Engineer: A phenylalanine stands out on this target, at the end of a helix and just ahead of a loop with two consecutive prolines. The protein is a HAD-IA family hydrolase from Paraburkholderia, possibly just one domain, and the binder is a 63-residue miniprotein.

Target: MTMNHPLYDRAPVFDALLFDMDGTLVDSRSAVERTWRYWTTQHGLDFQAVVSAAQGRRTRDTVELFCPPGVNALQEADNLERRELADKGGIMPIEGAGALLAALPATRWAVVTSAGKALAHHRLGEAGLPIPQVLITAEMVSRGKPSPEGFLRAARQLRVDAARCLVFEDAPAGIAAARAAKATVIAITGAHAQHQSLDALSTPNFTCMCAESTPDGIRIAGLPI

Starting binder: GVSESKLEFLVEFIAFRLEQQGVDVSEATIKKEARKFLKSYKAPDSPEYVRDLERLIEKVKSR

Backbone model:
Amino acid sequence: MTMNHPLYDRAPVFDALLFDMDGTLVDSRSAVERTWRYWTTQHGLDFQAVVSAAQGRRTRDTVELFCPPGVNALQEADNLERRELADKGGIMPIEGAGALLAALPATRWAVVTSAGKALAHHRLGEAGLPIPQVLITAEMVSRGKPSPEGFLRAARQLRVDAARCLVFEDAPAGIAAARAAKATVIAITGAHAQHQSLDALSTPNFTCMCAESTPDGIRIAGLPI
Amino acid sequence: GVSESKLEFLVEFIAFRLEQQGVDVSEATIKKEARKFLKSYKAPDSPEYVRDLERLIEKVKSR
């Protein structure tokens, strides 16, 4: 029982938990790599430079940035997003994600993703994870990560202050977005192919975490603090 | 002309990269250099575009 965890009485309390999706709740690395391998090969671009910069960003923002002048970035982004949605399989939950989400009241967590709505539903579903009541997607923001807009919208829809939220993220742009929103951020590293130096306290997955709803918010033990 | 949306994304990207490196360069300087880059850069030299973006970041860093 979560009430009997040895350190539970000293565990921090947050008003809500905000989760990135790709690399945080789901391991989508191979799908993401296929997308950028295809696109960079198509245009003769440096795969590693593009895929590294793409972490945490909307597909359209990465395409706009790296499309050479004279290439129709809108059309490229539309085509690439259709390919992402059609690319089924290989999506696994990050360890412990399902159990942690199951312990949370639906009104106290959200997903904030750079993916579009259709892709977010597909990947959460393929991973066997619930669709949150508050799901902020690429279409719902005018500025993607590292702008705090998505996390601020999620907090507002949950009727909480983002400064009293805990954000889980895996990418530099998402960590920057969470900090710009004044949230506490913990990095999830288990989907990374090799250690990436992130400017945040980190843990590989959710297996050491226990959460409980209390009158004062979500008490969560097992954080790397 | 220069696409203002592409300029905005490029400025934001350069600022983010420099911030991650702990380098402080004004947004005005970043915007000036990014605009010059986009104004002078002619498609269709696709294979070298990413390398030239990295060179731009280093140029701005040294200012």

Analyst: The structures here are computed, so every effect on binding is a prediction too. All mutations are in the binder, and each candidate is compared with the baseline, the best design up to that point.

Engineer: The starting binder has no reliable pose, so there are no contacts to go on. How do S5R and E12Y, both in helix 1, look for binding?

Analyst: Poor; predicted binding deteriorates. The candidate finds no dependable position either, so contacts can't explain the drop.

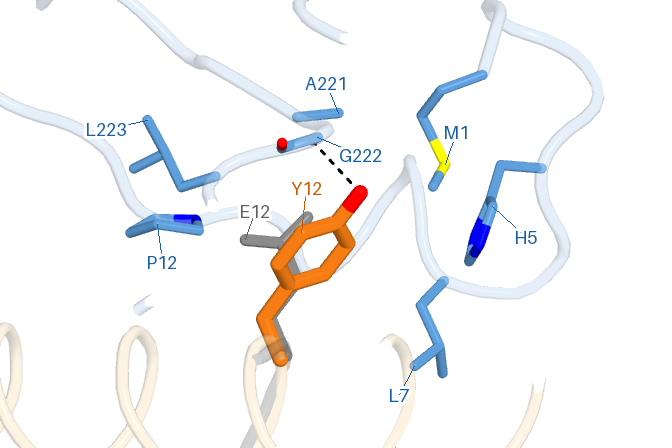
E12Y with the old binder overlaid on the new pose, showing the old side chain in gray, the new in orange, and target residues including H5, L7 and P12 in blue. Dashes in these pictures mark polar contacts in a single prediction; the description keeps to bonds found in a majority of the models.

Engineer: Is it correct to say that K6G with E12R outperforms the baseline?

Analyst: Incorrect; it is predicted to underperform, and its placement remains uncertain. Glycine tends to weaken helices and E12R reverses a charge, but neither can be singled out.

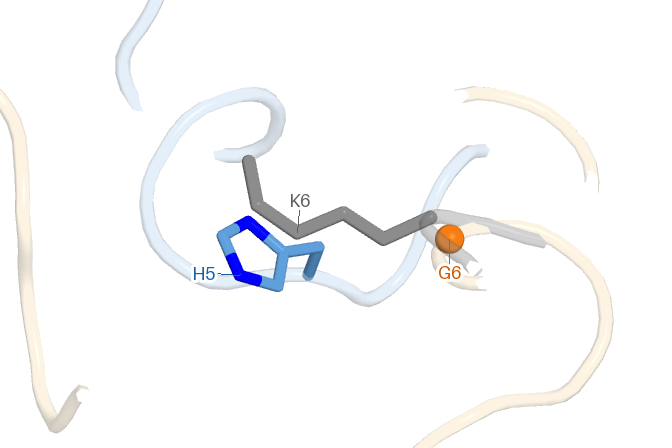
K6G near target H5, with the old binder overlaid on the new pose.

Engineer: Is the candidate with F16H in helix 1 and Y41N in a loop a stronger binder?

Analyst: No, weaker in the model. Two large aromatics become smaller and more polar, but without a trustworthy pose the cause is unclear. The starting design remains the baseline.

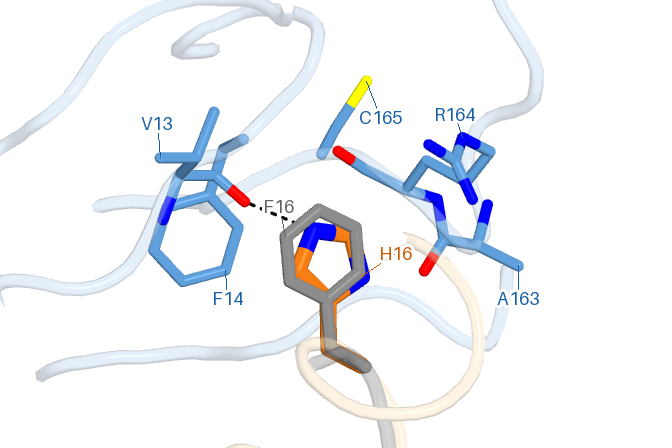
F16H near target V13, F14 and R164, with the old binder overlaid on the new pose.

Engineer: How does S5R, paired with E48G in helix 3, alter the way the binder recognises the target?

Analyst: Predicted recognition improves, and a credible pose appears. R5 lies against target E64, an acidic partner that suits arginine, while G48 makes no lasting contact. S5R was also in a losing pair, so it can't take the credit alone. Both mutations enter the baseline.

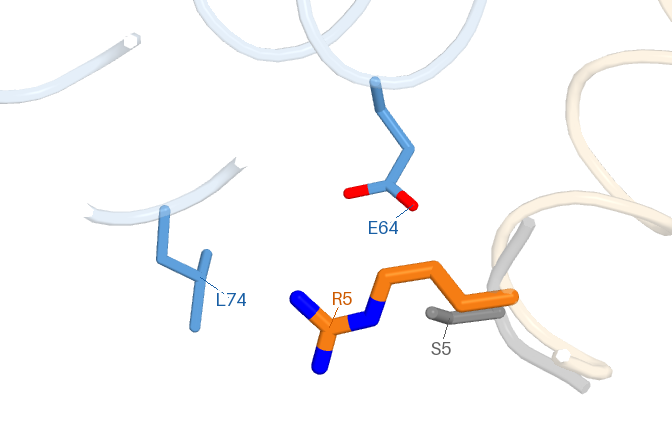
S5R beside target E64 and L74.

Engineer: Binder K6 hydrogen-bonds to the backbone of target C67, and E54 in helix 3 has no regular partner. Would K6R with E54W likely compromise the hold?

Analyst: Yes, predicted binding falls sharply, and the pose becomes unreliable. Arginine's broad tip may fit that backbone less well than lysine's compact amine, though the added tryptophan could also be responsible.

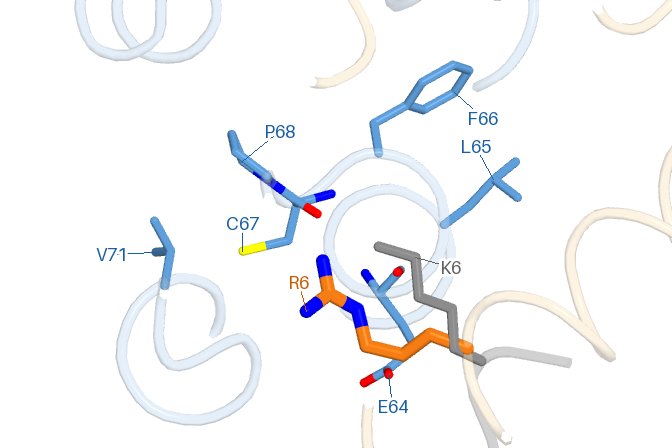
K6R overlaid on the earlier pose, near target E64, L65 and C67.

Engineer: Binder R5 rests on target E64, and binder F13 on target A53 and L65. In the model, do R5F and F13Y tighten or loosen the complex?

Analyst: They loosen it greatly, leaving no clear pose. Removing a positive charge beside a glutamate is a plausible cause, but this pair doesn't separate the two mutations.

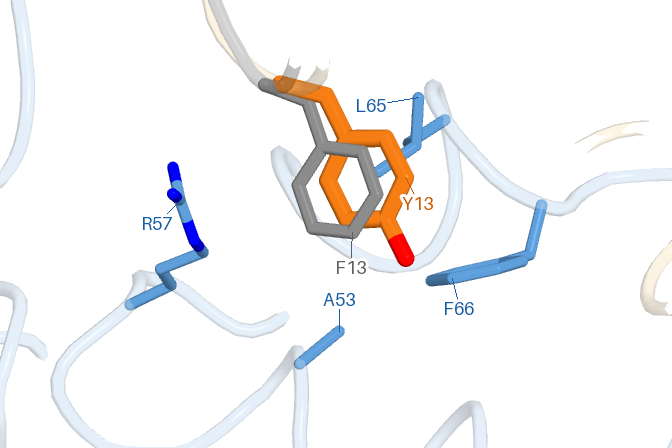
F13Y overlaid on the earlier pose, near target A53, R57 and L65.

Engineer: How does F13Y look alongside V50T? In helix 3, binder V50 touches target L45, D46 and F66.

Analyst: Promising; predicted binding improves, and both are kept. Y13 retains the phenylalanine's contacts, T50 adds target A49, and binder K6 gains a hydrogen bond to the backbone of target L65. Threonine keeps valine's branched shape but adds a hydroxyl, which may suit a patch that includes an aspartate. Since tyrosine is tolerated here, R5F looks the likelier culprit in the previous candidate.

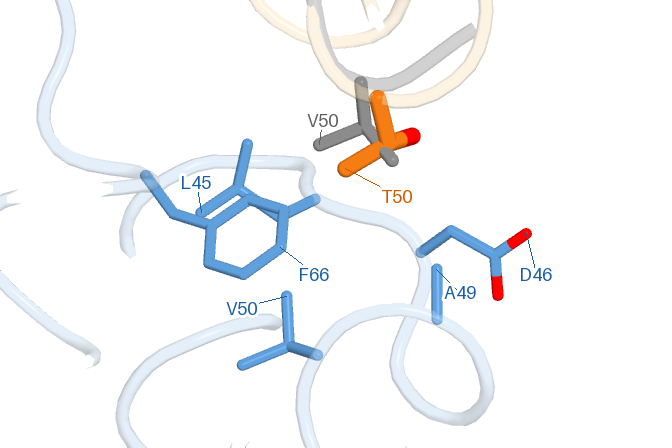
V50T beside target L45, D46, A49 and F66.

Engineer: Binder F16 sits against target P146, P172, A173 and A176, and binder L53 against target F66. Is it correct that F16Y with L53A outperforms the baseline?

Analyst: Incorrect; it underperforms badly in the prediction, with no settled pose. A hydroxyl may be unwelcome among prolines and alanines, and alanine probably leaves a gap beside target F66. Either could matter.

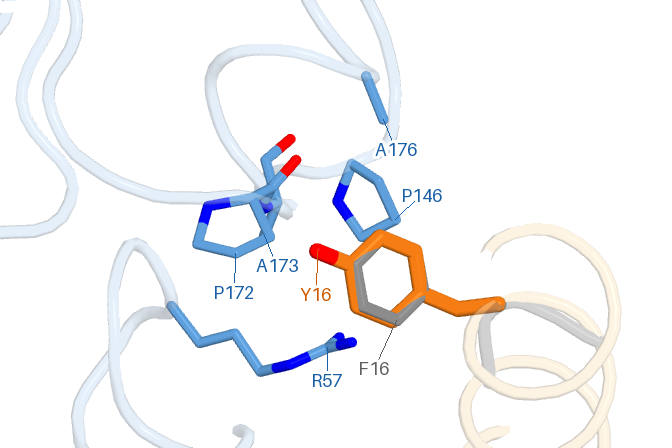
F16Y overlaid on the earlier pose, near target P146, P172, A173 and A176.

Engineer: Binder K6 now bonds to the backbone of target E64, L65 and C67, while binder Y49 leans on target F66. Do K6N and Y49W make a stronger binder?

Analyst: No, a much weaker one in the model, which can no longer place it with confidence. Lysine can reach the free carbonyls at a helix end, whereas asparagine is short and uncharged. Tryptophan may also crowd target F66.

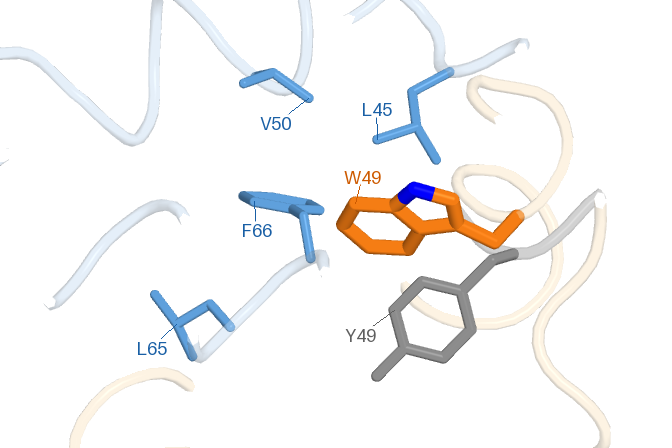
Y49W overlaid on the earlier pose, near target L45, L65 and F66.

Engineer: Binder F9 touches target D61 and E64, and F16 has its proline and alanine patch. How do F9I and F16K alter recognition?

Analyst: Predicted recognition worsens greatly. I9 keeps its neighbours and adds target L65, but K16 has no stable contact. Binder R5 forms a salt bridge with target D61 while approaching the like charge of target R58, and binder T50 loses target A49. The abandoned nonpolar patch is probably the main cost.

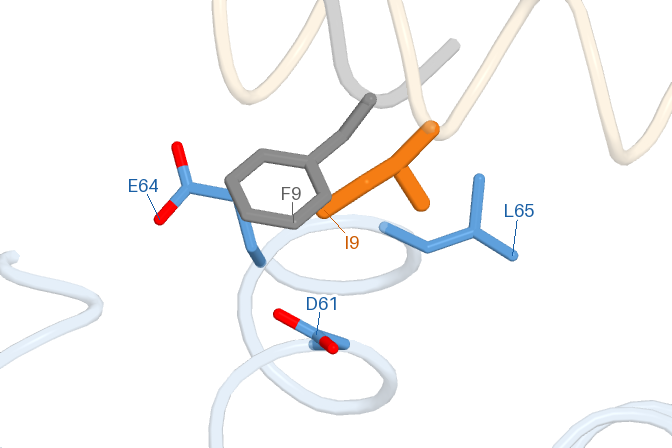
F9I beside target D61, E64 and L65.

Engineer: At the same two positions, would F9W and F16P likely compromise the hold?

Analyst: Yes, severely, according to the model, and no convincing pose survives. Proline removes the aromatic ring and can disrupt helix 1, while tryptophan adds bulk beside two acidic target residues.

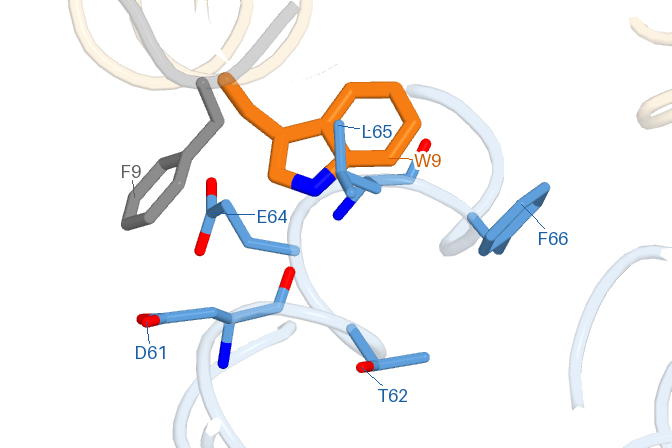
F9W overlaid on the earlier pose, near target D61, E64 and L65.

Engineer: One helical turn beyond F16, binder Q20 only grazes target P172. Do F16W and Q20I tighten or loosen the modelled complex?

Analyst: They loosen it considerably. W16 still meets target P146, P172 and A173, but trades A176 for R57, and I20 has no persistent contact. The larger ring may sit less snugly. Every replacement of F16 so far has fared worse, though always with a second mutation.

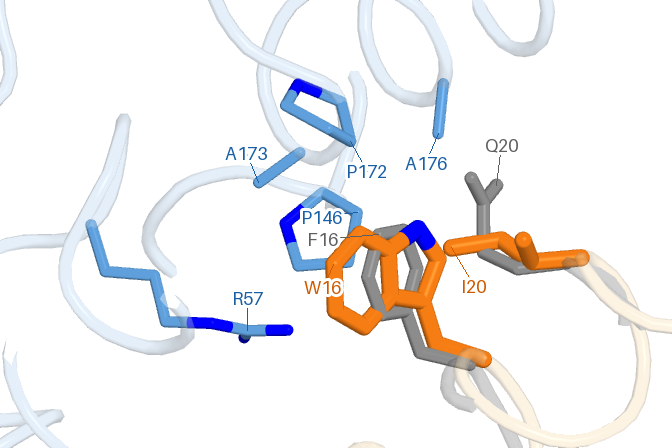
F16W and Q20I with target R57, P146, P172, A173 and A176.

Engineer: How does F9A alone look for binding? It shortens the side chain lying against target D61 and E64.

Analyst: Promising; computed binding improves, and it joins the baseline. A9 touches only target E64, and binder R5 now reaches target L74. This gain belongs to a single mutation. A large hydrophobic group probably suits those acidic neighbours poorly, and alanine may let the helix settle better.

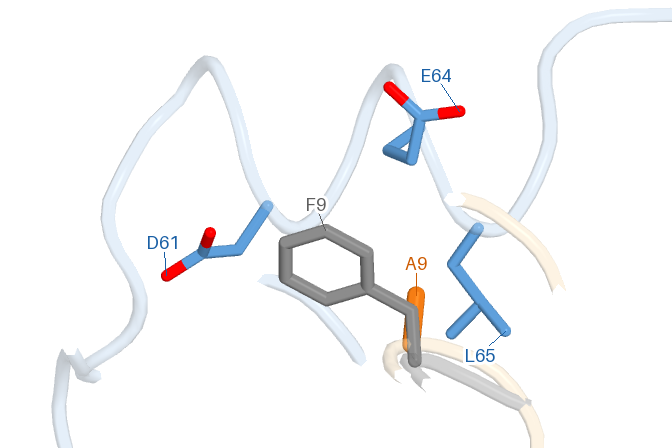
F9A beside target D61, E64 and L65.

Engineer: Binder L10 just brushes target L65, and S46 in helix 3 has no consistent contact. Is it correct that L10A with S46H outperforms the baseline?

Analyst: Incorrect; the prediction puts it far behind, with an uncertain pose. Such sparse contacts don't explain so large a loss. L10 might support the binder's own helix packing.

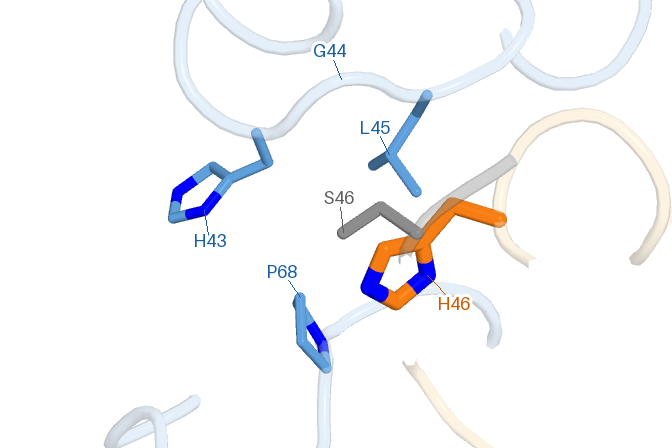
S46H near target H43, G44, L45 and P68.

Engineer: Binder K6 has its backbone bonds to target E64, L65 and C67. Binder Y49 bonds to the backbone of target L65 and rests on F66. Do K6I and Y49Q give a stronger binder?

Analyst: No, far weaker as modelled, and without a reliable placement. Isoleucine's side chain can't donate hydrogen bonds, and glutamine has no ring to lay against target F66. Both losses may contribute.

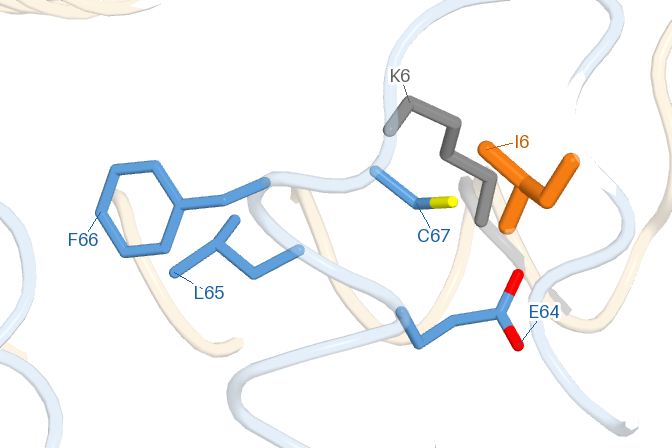
K6I overlaid on the earlier pose, near target E64, L65, F66 and C67.

Engineer: Neither S46 nor K61 in the binder's helix 3 keeps in contact with the target. How does S46H with K61A alter recognition?

Analyst: Predicted recognition improves, making this the baseline. H46 nestles against target L45, C67 and P68 and hydrogen-bonds to the backbone of F66. Binder L10 now rests on target L65, while A61 stays out of the interface. Histidine offers both a flat ring and a polar nitrogen, which plausibly suits this loop. That casts suspicion on L10A in the earlier pair, although K61A may help here too.

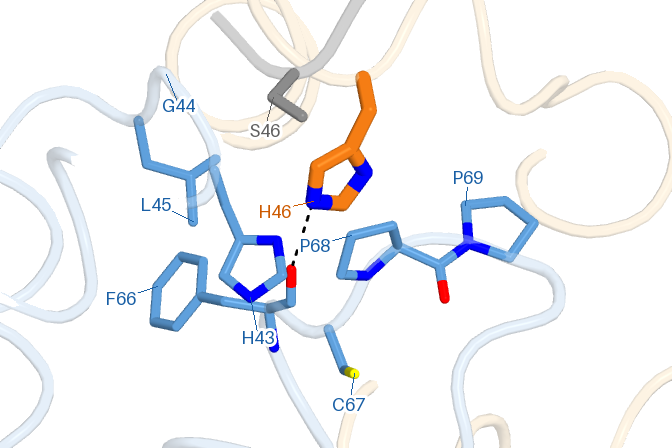
S46H beside target L45, F66, C67 and P68.

Engineer: Would Y49F likely compromise the hold? Binder Y49 still bonds to the backbone of target L65 and lies on F66.

Analyst: Unlikely; the predicted hold stays about the same. F49 loses the hydrogen bond but keeps target F66, and binder A9 gains contact with target L65. The ring seems to matter more than the hydroxyl. With no clear gain, Y49 stays.

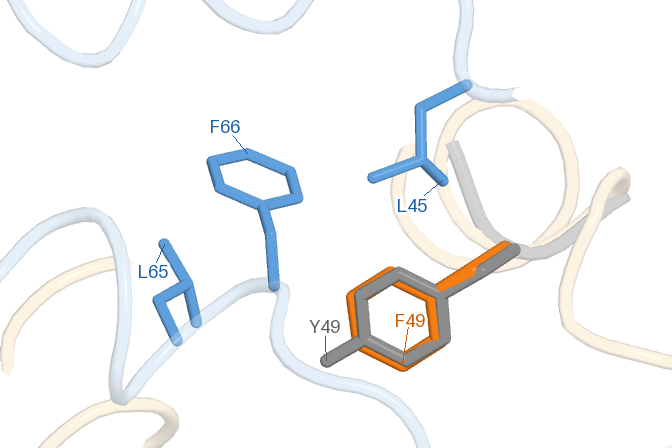
Y49F beside target L45, L65 and F66.

Engineer: Which design comes out best overall?

Analyst: The one carrying S5R, F9A, F13Y, S46H, E48G, V50T and K61A. It is predicted to bind far better than the start, with a confidently modelled interface.

Final binder: GVSERKLEALVEYIAFRLEQQGVDVSEATIKKEARKFLKSYKAPDHPGYTRDLERLIEKVASR

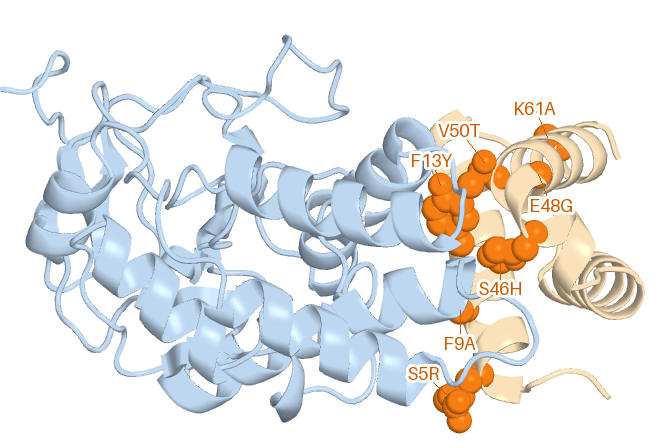
The final complex, with the target in pale blue, the binder in pale orange, and side chains that differ from the start as orange spheres.

Engineer: So what does this target want from a binder?

Analyst: On binder helix 1, the predictions favor arginine at 5, forming a salt bridge with target E64, and lysine at 6, bonding to the backbone of target E64, L65 and C67. They favor a small residue at 9, leucine at 10 and an aromatic at 13 against target L65, and phenylalanine at 16 on the patch around target P172. Binder E12 adds a salt bridge to target R57.

On helix 3, they favor surrounding target F66 with histidine at 46, tyrosine or phenylalanine at 49, threonine at 50 and leucine at 53. They argue against bulk at 9, replacing K6 or F16, removing the charge at 5, and shortening L10 or L53. Most of these preferences rest on paired mutations, so the best-isolated lessons are that alanine beats phenylalanine at 9 and that the hydroxyl at 49 appears dispensable.